# A nanobody against a bacterial IGFBP N-terminal domain-containing protein

The binder covers a surface made mostly of loops, with exposed aromatic side chains and a short helix, on a bacterial IGFBP N-terminal domain-containing protein. All structures and effects described here come from computation rather than measurement and may not reflect real binding.

Target: MICTTVREGQDCVFMTAQGCSYNEGSCLPIIDECKGCQRCAEFASGVYCTAAPDPSLKWKNGNCNMATHIKTATETQKQKLNPIKASKRR

Starting nanobody: QVQLQESGGGLVQAGGSLRLSCVASGRISSDDLMVWFRQAPGKERKFVAAIVDDYTRYAESVKGRFTISRDNAKNTVHLQMNSLKPEDTAVYYCHSYNEYYLEGYWGKGTQVTVSS

In silico complex, binder last:
């Protein structure tokens, strides 16, 4: 059903005729780890993920499996060719 | 295609405990959002708890009393319900949501009845 709460206009399995059924009546906004992901969308009430209704749950055990902005799998042709030392923060 | 089967419901006195199970027969990833909902007679379906991997979210009405957990090896999600109250009486539904395909699947539900 089409969302009438925080992601107005997006089709959602949790939307009902009585309102959003997720959590306390809405999806939750993105967290900082989500910034740069193509799934982030701006709405009147904030920035939300178009896929995950509860983004913070996706990042607790490492990277969100839906993220499009994590560069660990692919280098672009514009990146430096020098070796980059991995750290436990990367 | 995911099929969900809940079990563990029944009749219990107020203050008692029940443990619900939801077994999935199909492709469920630990990255999928698993949710318990409940529906009291004549009322809307209400959110109870959600889990992705080990991380959880609870409705305010059940915090401290209910615990959602998962057993990835058995493709099962549990809801431990303690300190049960008559207002917890409902059919409890397991729901699996695949965030990549934006698809949700429902179990058939299990009845929980809490007598005062």
């Amino acid at each position: 059903m089409i969302c009438t709460t925080v992601r107005e206009g997006q089709d959602c399995v949790f939307m009902t005729a009585q309102g959003c059924s997720y959590n306390e009546g809405s999806c939750l906004p993105i967290i900082d780890e989500c910034k740069g992901c193509q799934r982030c969308a701006e709405f009147a009430s904030g920035v939300y993920c178009t896929a995950a209704p509860d983004p913070s749950l996706k990042w607790k055990n490492g990277n969100c499996n839906m993220a499009t902005h994590i560069k660990t799998a692919t280098e672009t042709q514009k990146q430096k060719l020098n070796p980059i030392k991995a750290s436990k923060r990367r | 295609q995911v099929q969900l089967q809940e079990s563990g419901g029944g009749l219990v006195q107020a203050g008692g405990s029940l443990r619900l199970s939801c077994v999935a027969s199909g492709r469920i990833s630990s990255d999928d959002l698993m949710v318990w909902f409940r529906q009291a007679p004549g009322k809307e379906r209400k959110f109870v708890a959600a889990i992705v991997d080990d991380y959880t979210r609870y409705a305010e009405s059940v915090k401290g009393r209910f615990t959602i957990s998962r057993d990835n090896a058995k493709n099962t999600v549990h809801l431990q319900m303690n300190s049960l109250k008559p207002e917890d009486t409902a059919v409890y539904y397991c729901h699996s949501y695949n965030e990549y395909y934006l698809e949700g699947y429902w179990g058939k539900g299990t009845q929980v009845t809490v007598s005062s």

Numbering runs sequentially along each chain, without an antibody scheme. The nanobody's framework lies against the target's Phe14 and Tyr22, while its CDR loops gather around the target's Ala51 to Asn61 stretch, including the helical Ser56, Leu57 and Lys58. Each mutant is made from, and compared with, the baseline, meaning the best design so far.

## Around the rim of the interface

The first mutant combines M34D and D54H. The binder's Met34 has no steady target contact, and its Asp54 only grazes the target's Asn61. Engineered into the baseline, the pair is predicted to loosen binding greatly. No reliable pose emerges. Position 34 usually faces a nanobody's core, where a charge could disturb the fold, but either change may be responsible.

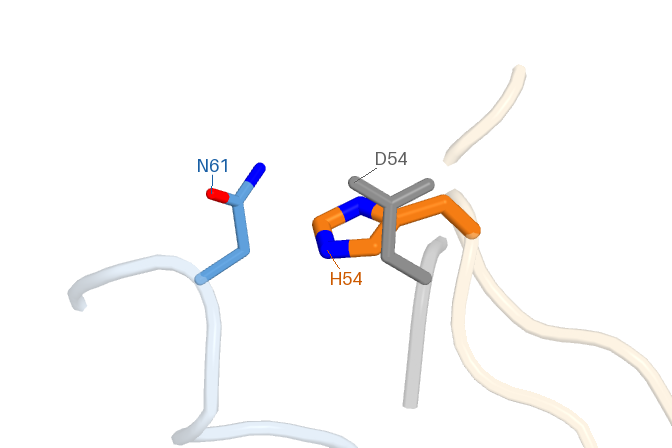
D54H near the target's Asn61, with the old side chain gray, the new one orange and target residues blue. The close-ups each come from a single predicted structure, whose polar contacts are dashed; the text counts only contacts that most of the models share.

G104H puts a ring on a CDR3 glycine that just brushes the target's Val13. The predicted outcome is a large loss of binding. The mutant cannot be placed with confidence, perhaps because the loop needs glycine's flexibility or small size.

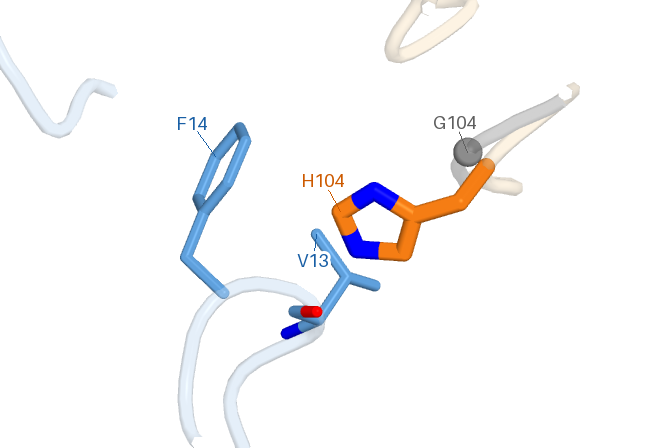
G104H near the target's Val13 and Phe14, with the mutant laid onto the earlier design's pose.

Y55W enlarges the binder's Tyr55, which rests on the target's Leu57 and Lys60. As modelled, this leaves the binder holding the target far less tightly. Again there is no dependable pose, and the indole may be too bulky for this spot.

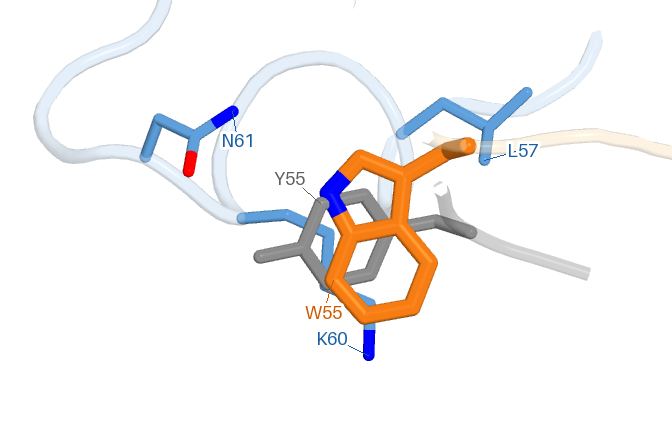
Y55W beside the target's Leu57, Lys60 and Asn61.

Y58N replaces a CDR2 tyrosine that hardly reaches the target's Asn23. The mutant is expected to bind more avidly than the baseline, and it is carried forward. The new asparagine makes no steady target contact, so the contacts do not explain the gain.

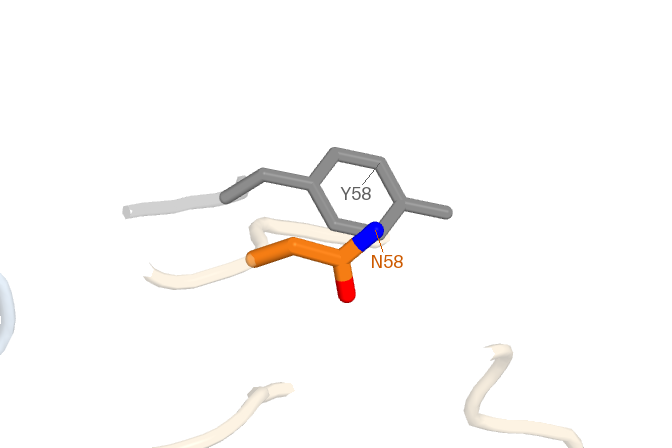
Y58N, with no target residue close enough to be drawn.

G104H is now made in the new baseline, where the glycine still skims the target's Val13. After this change, the binder is expected to hold on far more loosely. The histidine does pack on Val13, but the pose shifts, and the binder's Leu33 leaves the target's Phe14 and Tyr22. Making room for the ring seems to cost more than its contact repays.

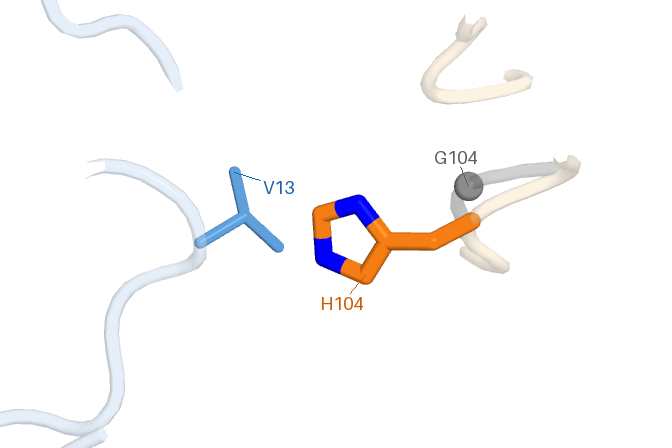
G104H near the target's Val13, with the old binder laid onto the new pose.

## The polar contacts and their neighbors

The next mutant pairs D31Y with R57G. The binder's Asp31 lies against the target's Asn65 and makes a backbone hydrogen bond to Lys58. The binder's Arg57 touches the target's Asn23 and Leu28, forms a salt bridge with its Asp54 and hydrogen-bonds to its Ser56. In the prediction, this pair tends to worsen binding severely. No convincing pose remains. Losing arginine's charge and reach is a plausible cause, though D31Y may contribute.

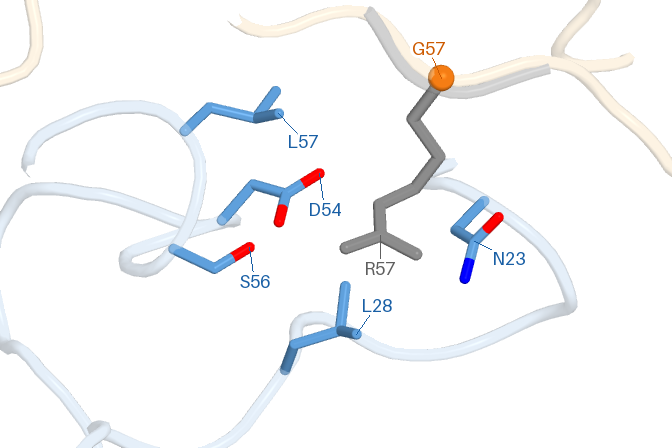
R57G near the target's Asn23, Leu28, Asp54, Ser56 and Leu57, with the mutant laid onto the earlier design's pose.

Y97L and E99F both alter CDR3. Tyr97 contacts the target's Val13, Phe14 and Pro53 and hydrogen-bonds to the Ala51 backbone. Glu99 lies on the target's Ala51 and Ala52 and forms a salt bridge with Lys58. Together, the changes are predicted to loosen binding sharply. The complex has no trustworthy pose. Neither new side chain can supply those polar bonds, which may explain the loss, although their shares cannot be separated.

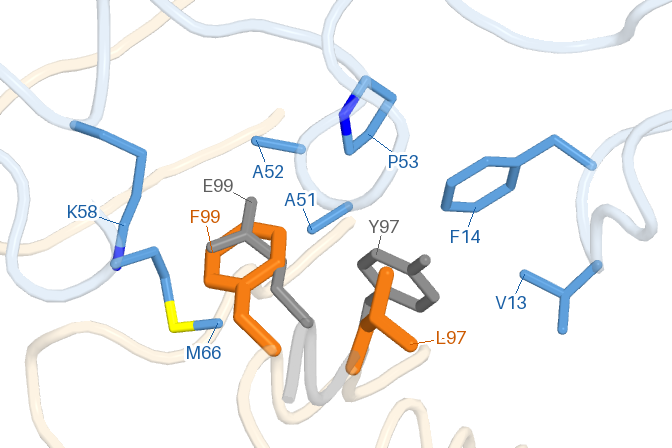
Y97L and E99F among the target's Val13, Phe14, Ala51, Ala52, Pro53, Lys58 and Met66.

D31T with Y97F revisits the binder's Asp31, beside the target's Lys58 and Asn65, and Tyr97, bonded to the Ala51 backbone. The computed outcome is a loss of binding. Thr31 keeps the backbone bond but leaves Asn65. Phe97 loses the hydrogen bond and, in a shifted pose, touches the target's Ala51 and Met66. The tyrosine hydroxyl may help position the ring, but this mutant does not isolate it.

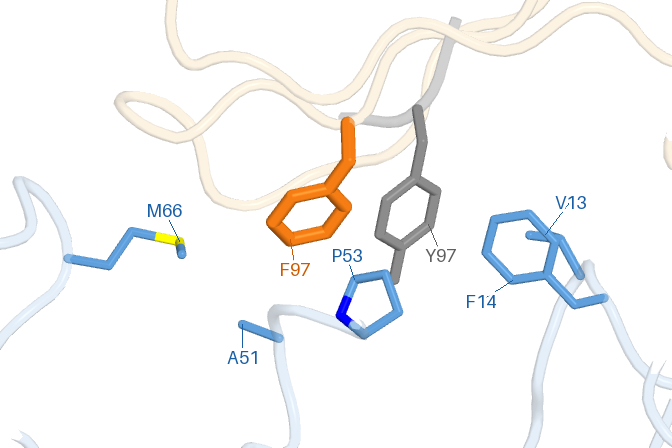
Y97F near the target's Val13, Phe14, Ala51, Pro53 and Met66.

## Around the target's Ala51 to Asn61 stretch

L33F comes with T56A. The binder's Leu33 sits against the target's Phe14, Tyr22 and Pro53, while its Thr56 scarcely meets Leu57. This mutant is predicted to bind more tightly, and both changes enter the baseline. Phe33 now lies along the target's Ala52, Pro53, Asp54 and Lys58, and the binder's Glu99 reaches Met66. Ala56 remains marginal. A flat ring could suit the proline and the lysine's hydrocarbon stem, though T56A may share the credit.

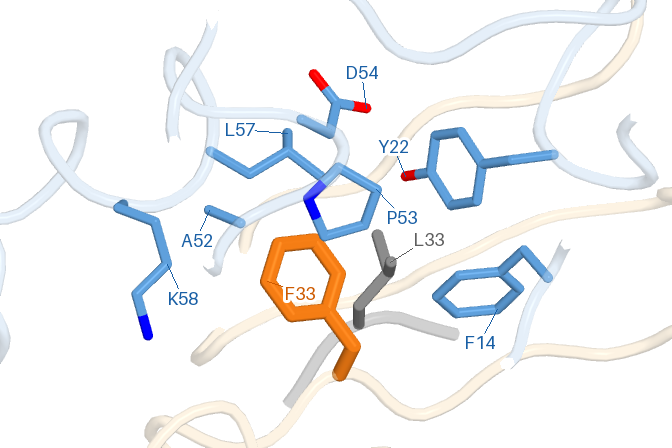
L33F among the target's Phe14, Tyr22, Ala52, Pro53, Asp54, Leu57 and Lys58.

L102G removes the CDR3 side chain that rests on the target's Ala51. By the prediction, the mutant should bind far less avidly than the baseline. Gly102 only brushes the target's Val13, suggesting that leucine's nonpolar contact, or its support of the loop, matters.

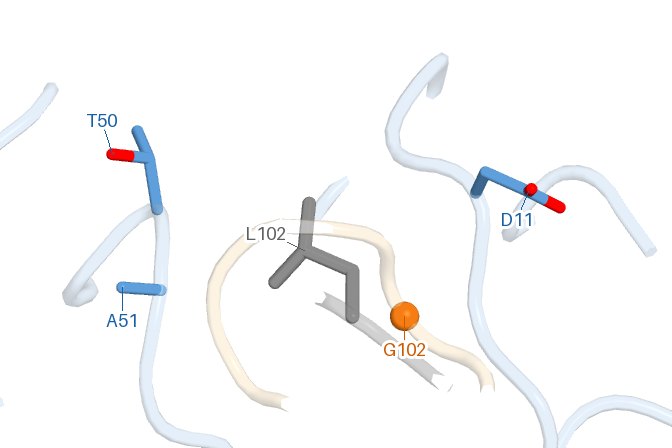
L102G near the target's Asp11, Thr50 and Ala51.

L102T swaps the same leucine, on the target's Ala51, for a small polar residue. The binder is then expected to hold on much more loosely. Thr102 barely reaches the target's Asp11, and the pose slips, pulling the binder's Ala50 off the target's Tyr22. Threonine may lack the reach to cover Ala51.

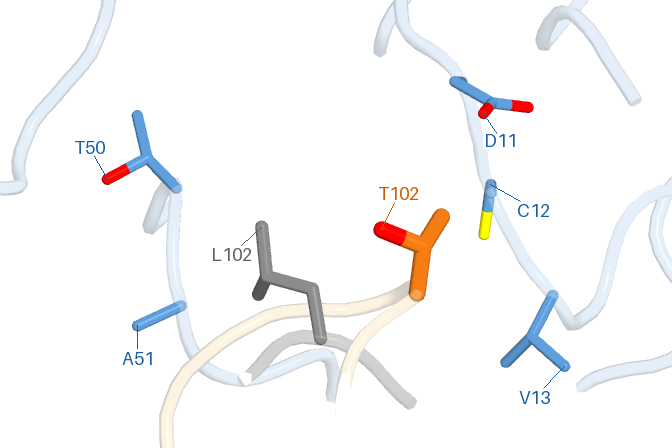
L102T near the target's Asp11, Cys12, Val13, Thr50 and Ala51.

Consider D53Y, at a CDR2 aspartate that hydrogen-bonds to the target's Asn61. As modelled, it tends to worsen binding greatly. Tyr53 leans on Asn61 without that bond, and the binder moves, its Phe33 losing the target's Ala52. A compact hydrogen-bond acceptor seems to fit better than a large ring.

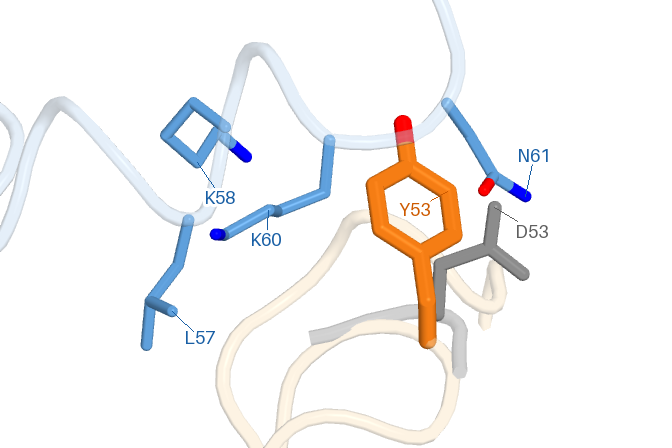
D53Y near the target's Leu57, Lys58, Lys60 and Asn61.

L102I exchanges the leucine on the target's Ala51 for its isomer. Engineered into the baseline, it is predicted to loosen binding drastically. Ile102 has no steady contact, and the shifted pose brings the binder's Glu60 close to the target's like-charged Glu24. Glycine, threonine and isoleucine all lose Ala51, so leucine's shape, branching farther from the backbone, appears to matter beyond its hydrophobicity.

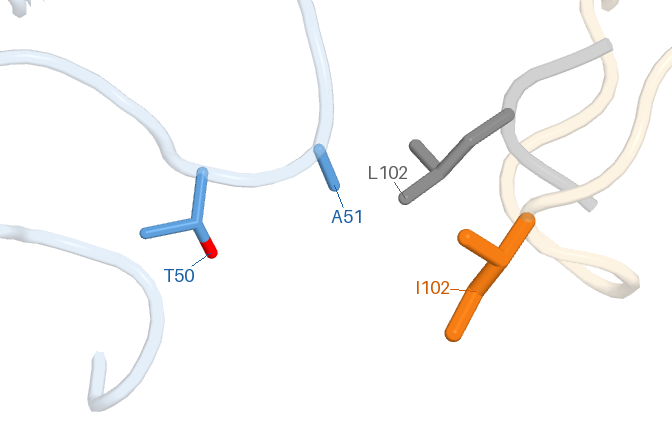
L102I near the target's Thr50 and Ala51.

F33L with V52A shrinks the binder's Phe33, spread from the target's Ala52 to Asp54 and onto Lys58, and its Val52, against Leu57 and Lys58. The expected outcome is a loss of binding. Leu33 touches the target's Tyr22 and Pro53, and Ala52 keeps only the target's Leu57. Both have left Lys58, so thinner packing around the helix is a likely cause, with neither change tested alone.

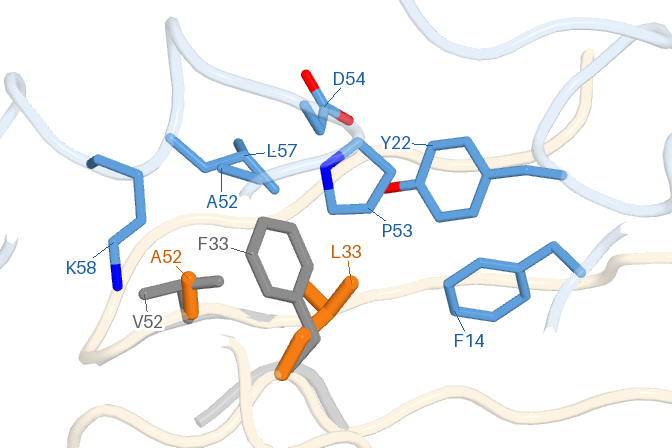
F33L and V52A among the target's Phe14, Tyr22, Ala52, Pro53, Asp54, Leu57 and Lys58.

## The flanks of CDR2

A59Y enlarges a binder alanine that lightly touches the target's Glu24. The mutant is predicted to bind far less tightly. Tyr59 merely grazes the target's Ser21 and Asn23, while the pose shifts and the binder's Arg57 loses Asn23. The added bulk may push the binder off this loop.

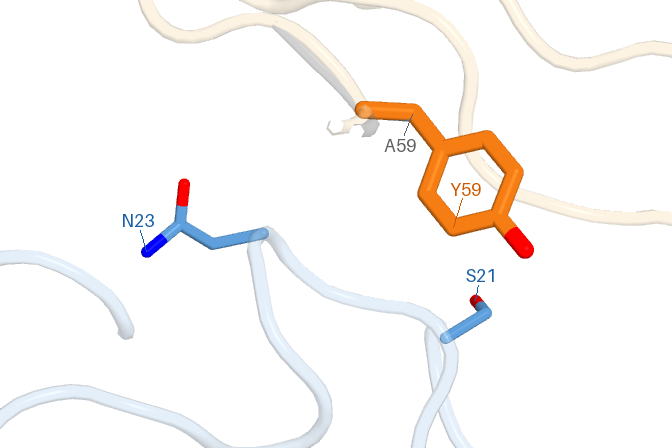
A59Y near the target's Ser21 and Asn23, with the old binder laid onto the new pose.

Y55Q replaces the binder's Tyr55, which in this baseline rests on the target's Lys60 and Asn61. The mutant is expected to bind about as avidly as the baseline, and it is not kept. Gln55 packs on the target's Leu57 instead, suggesting that the ring is dispensable.

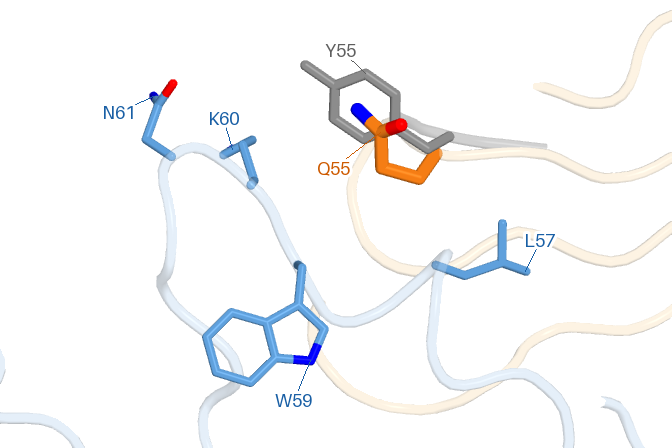
Y55Q near the target's Leu57, Trp59, Lys60 and Asn61.

Y55A cuts that tyrosine, beside the target's Lys60 and Asn61, down to a methyl group. The binder is then predicted to hold on more tightly, and this mutant becomes the baseline. Ala55 fits against the target's Leu57 and Lys60, and the binder's Asp54 gains a hydrogen bond to Asn61. A small residue may let CDR2 settle closer, consistent with tryptophan's poor showing and glutamine's neutral one.

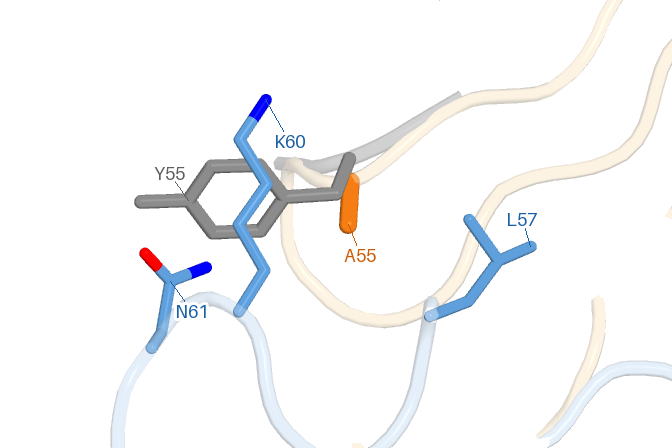
Y55A near the target's Leu57, Lys60 and Asn61.

## The whole interface

The best design carries L33F, Y55A, T56A and Y58N. It is predicted to bind far better than the starting nanobody, with a confidently modelled interface.

Final nanobody: QVQLQESGGGLVQAGGSLRLSCVASGRISSDDFMVWFRQAPGKERKFVAAIVDDAARNAESVKGRFTISRDNAKNTVHLQMNSLKPEDTAVYYCHSYNEYYLEGYWGKGTQVTVSS

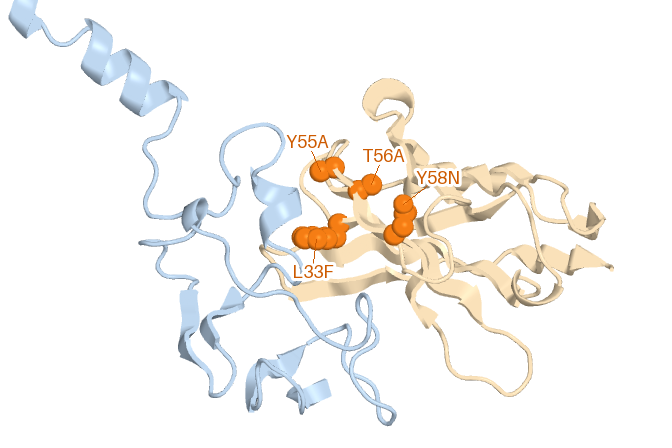
The final complex, with the target pale blue, the binder pale orange and the side chains that differ from the start as orange spheres.

The predictions favor close nonpolar packing around the target's Ala51 to Lys58 stretch: an aromatic ring at binder position 33, valine at 52 and specifically leucine at 102. They favor a small residue at 55 and asparagine over tyrosine at 58. The binder's Phe37 and Phe47, never changed, cover the target's Phe14 and Tyr22.

They also favor keeping the binder's polar partners: Asp53 for the target's Asn61, Arg57 for its Asp54 and Ser56, Tyr97 for its Ala51 backbone and Glu99 for its Lys58. Of these, only Asp53 is tested alone, and the preferences at 33 and 52 likewise rest on paired changes.

The main thing to avoid is added bulk at binder positions 53, 55, 59 and 104, where larger rings shift the modelled pose or leave no reliable one.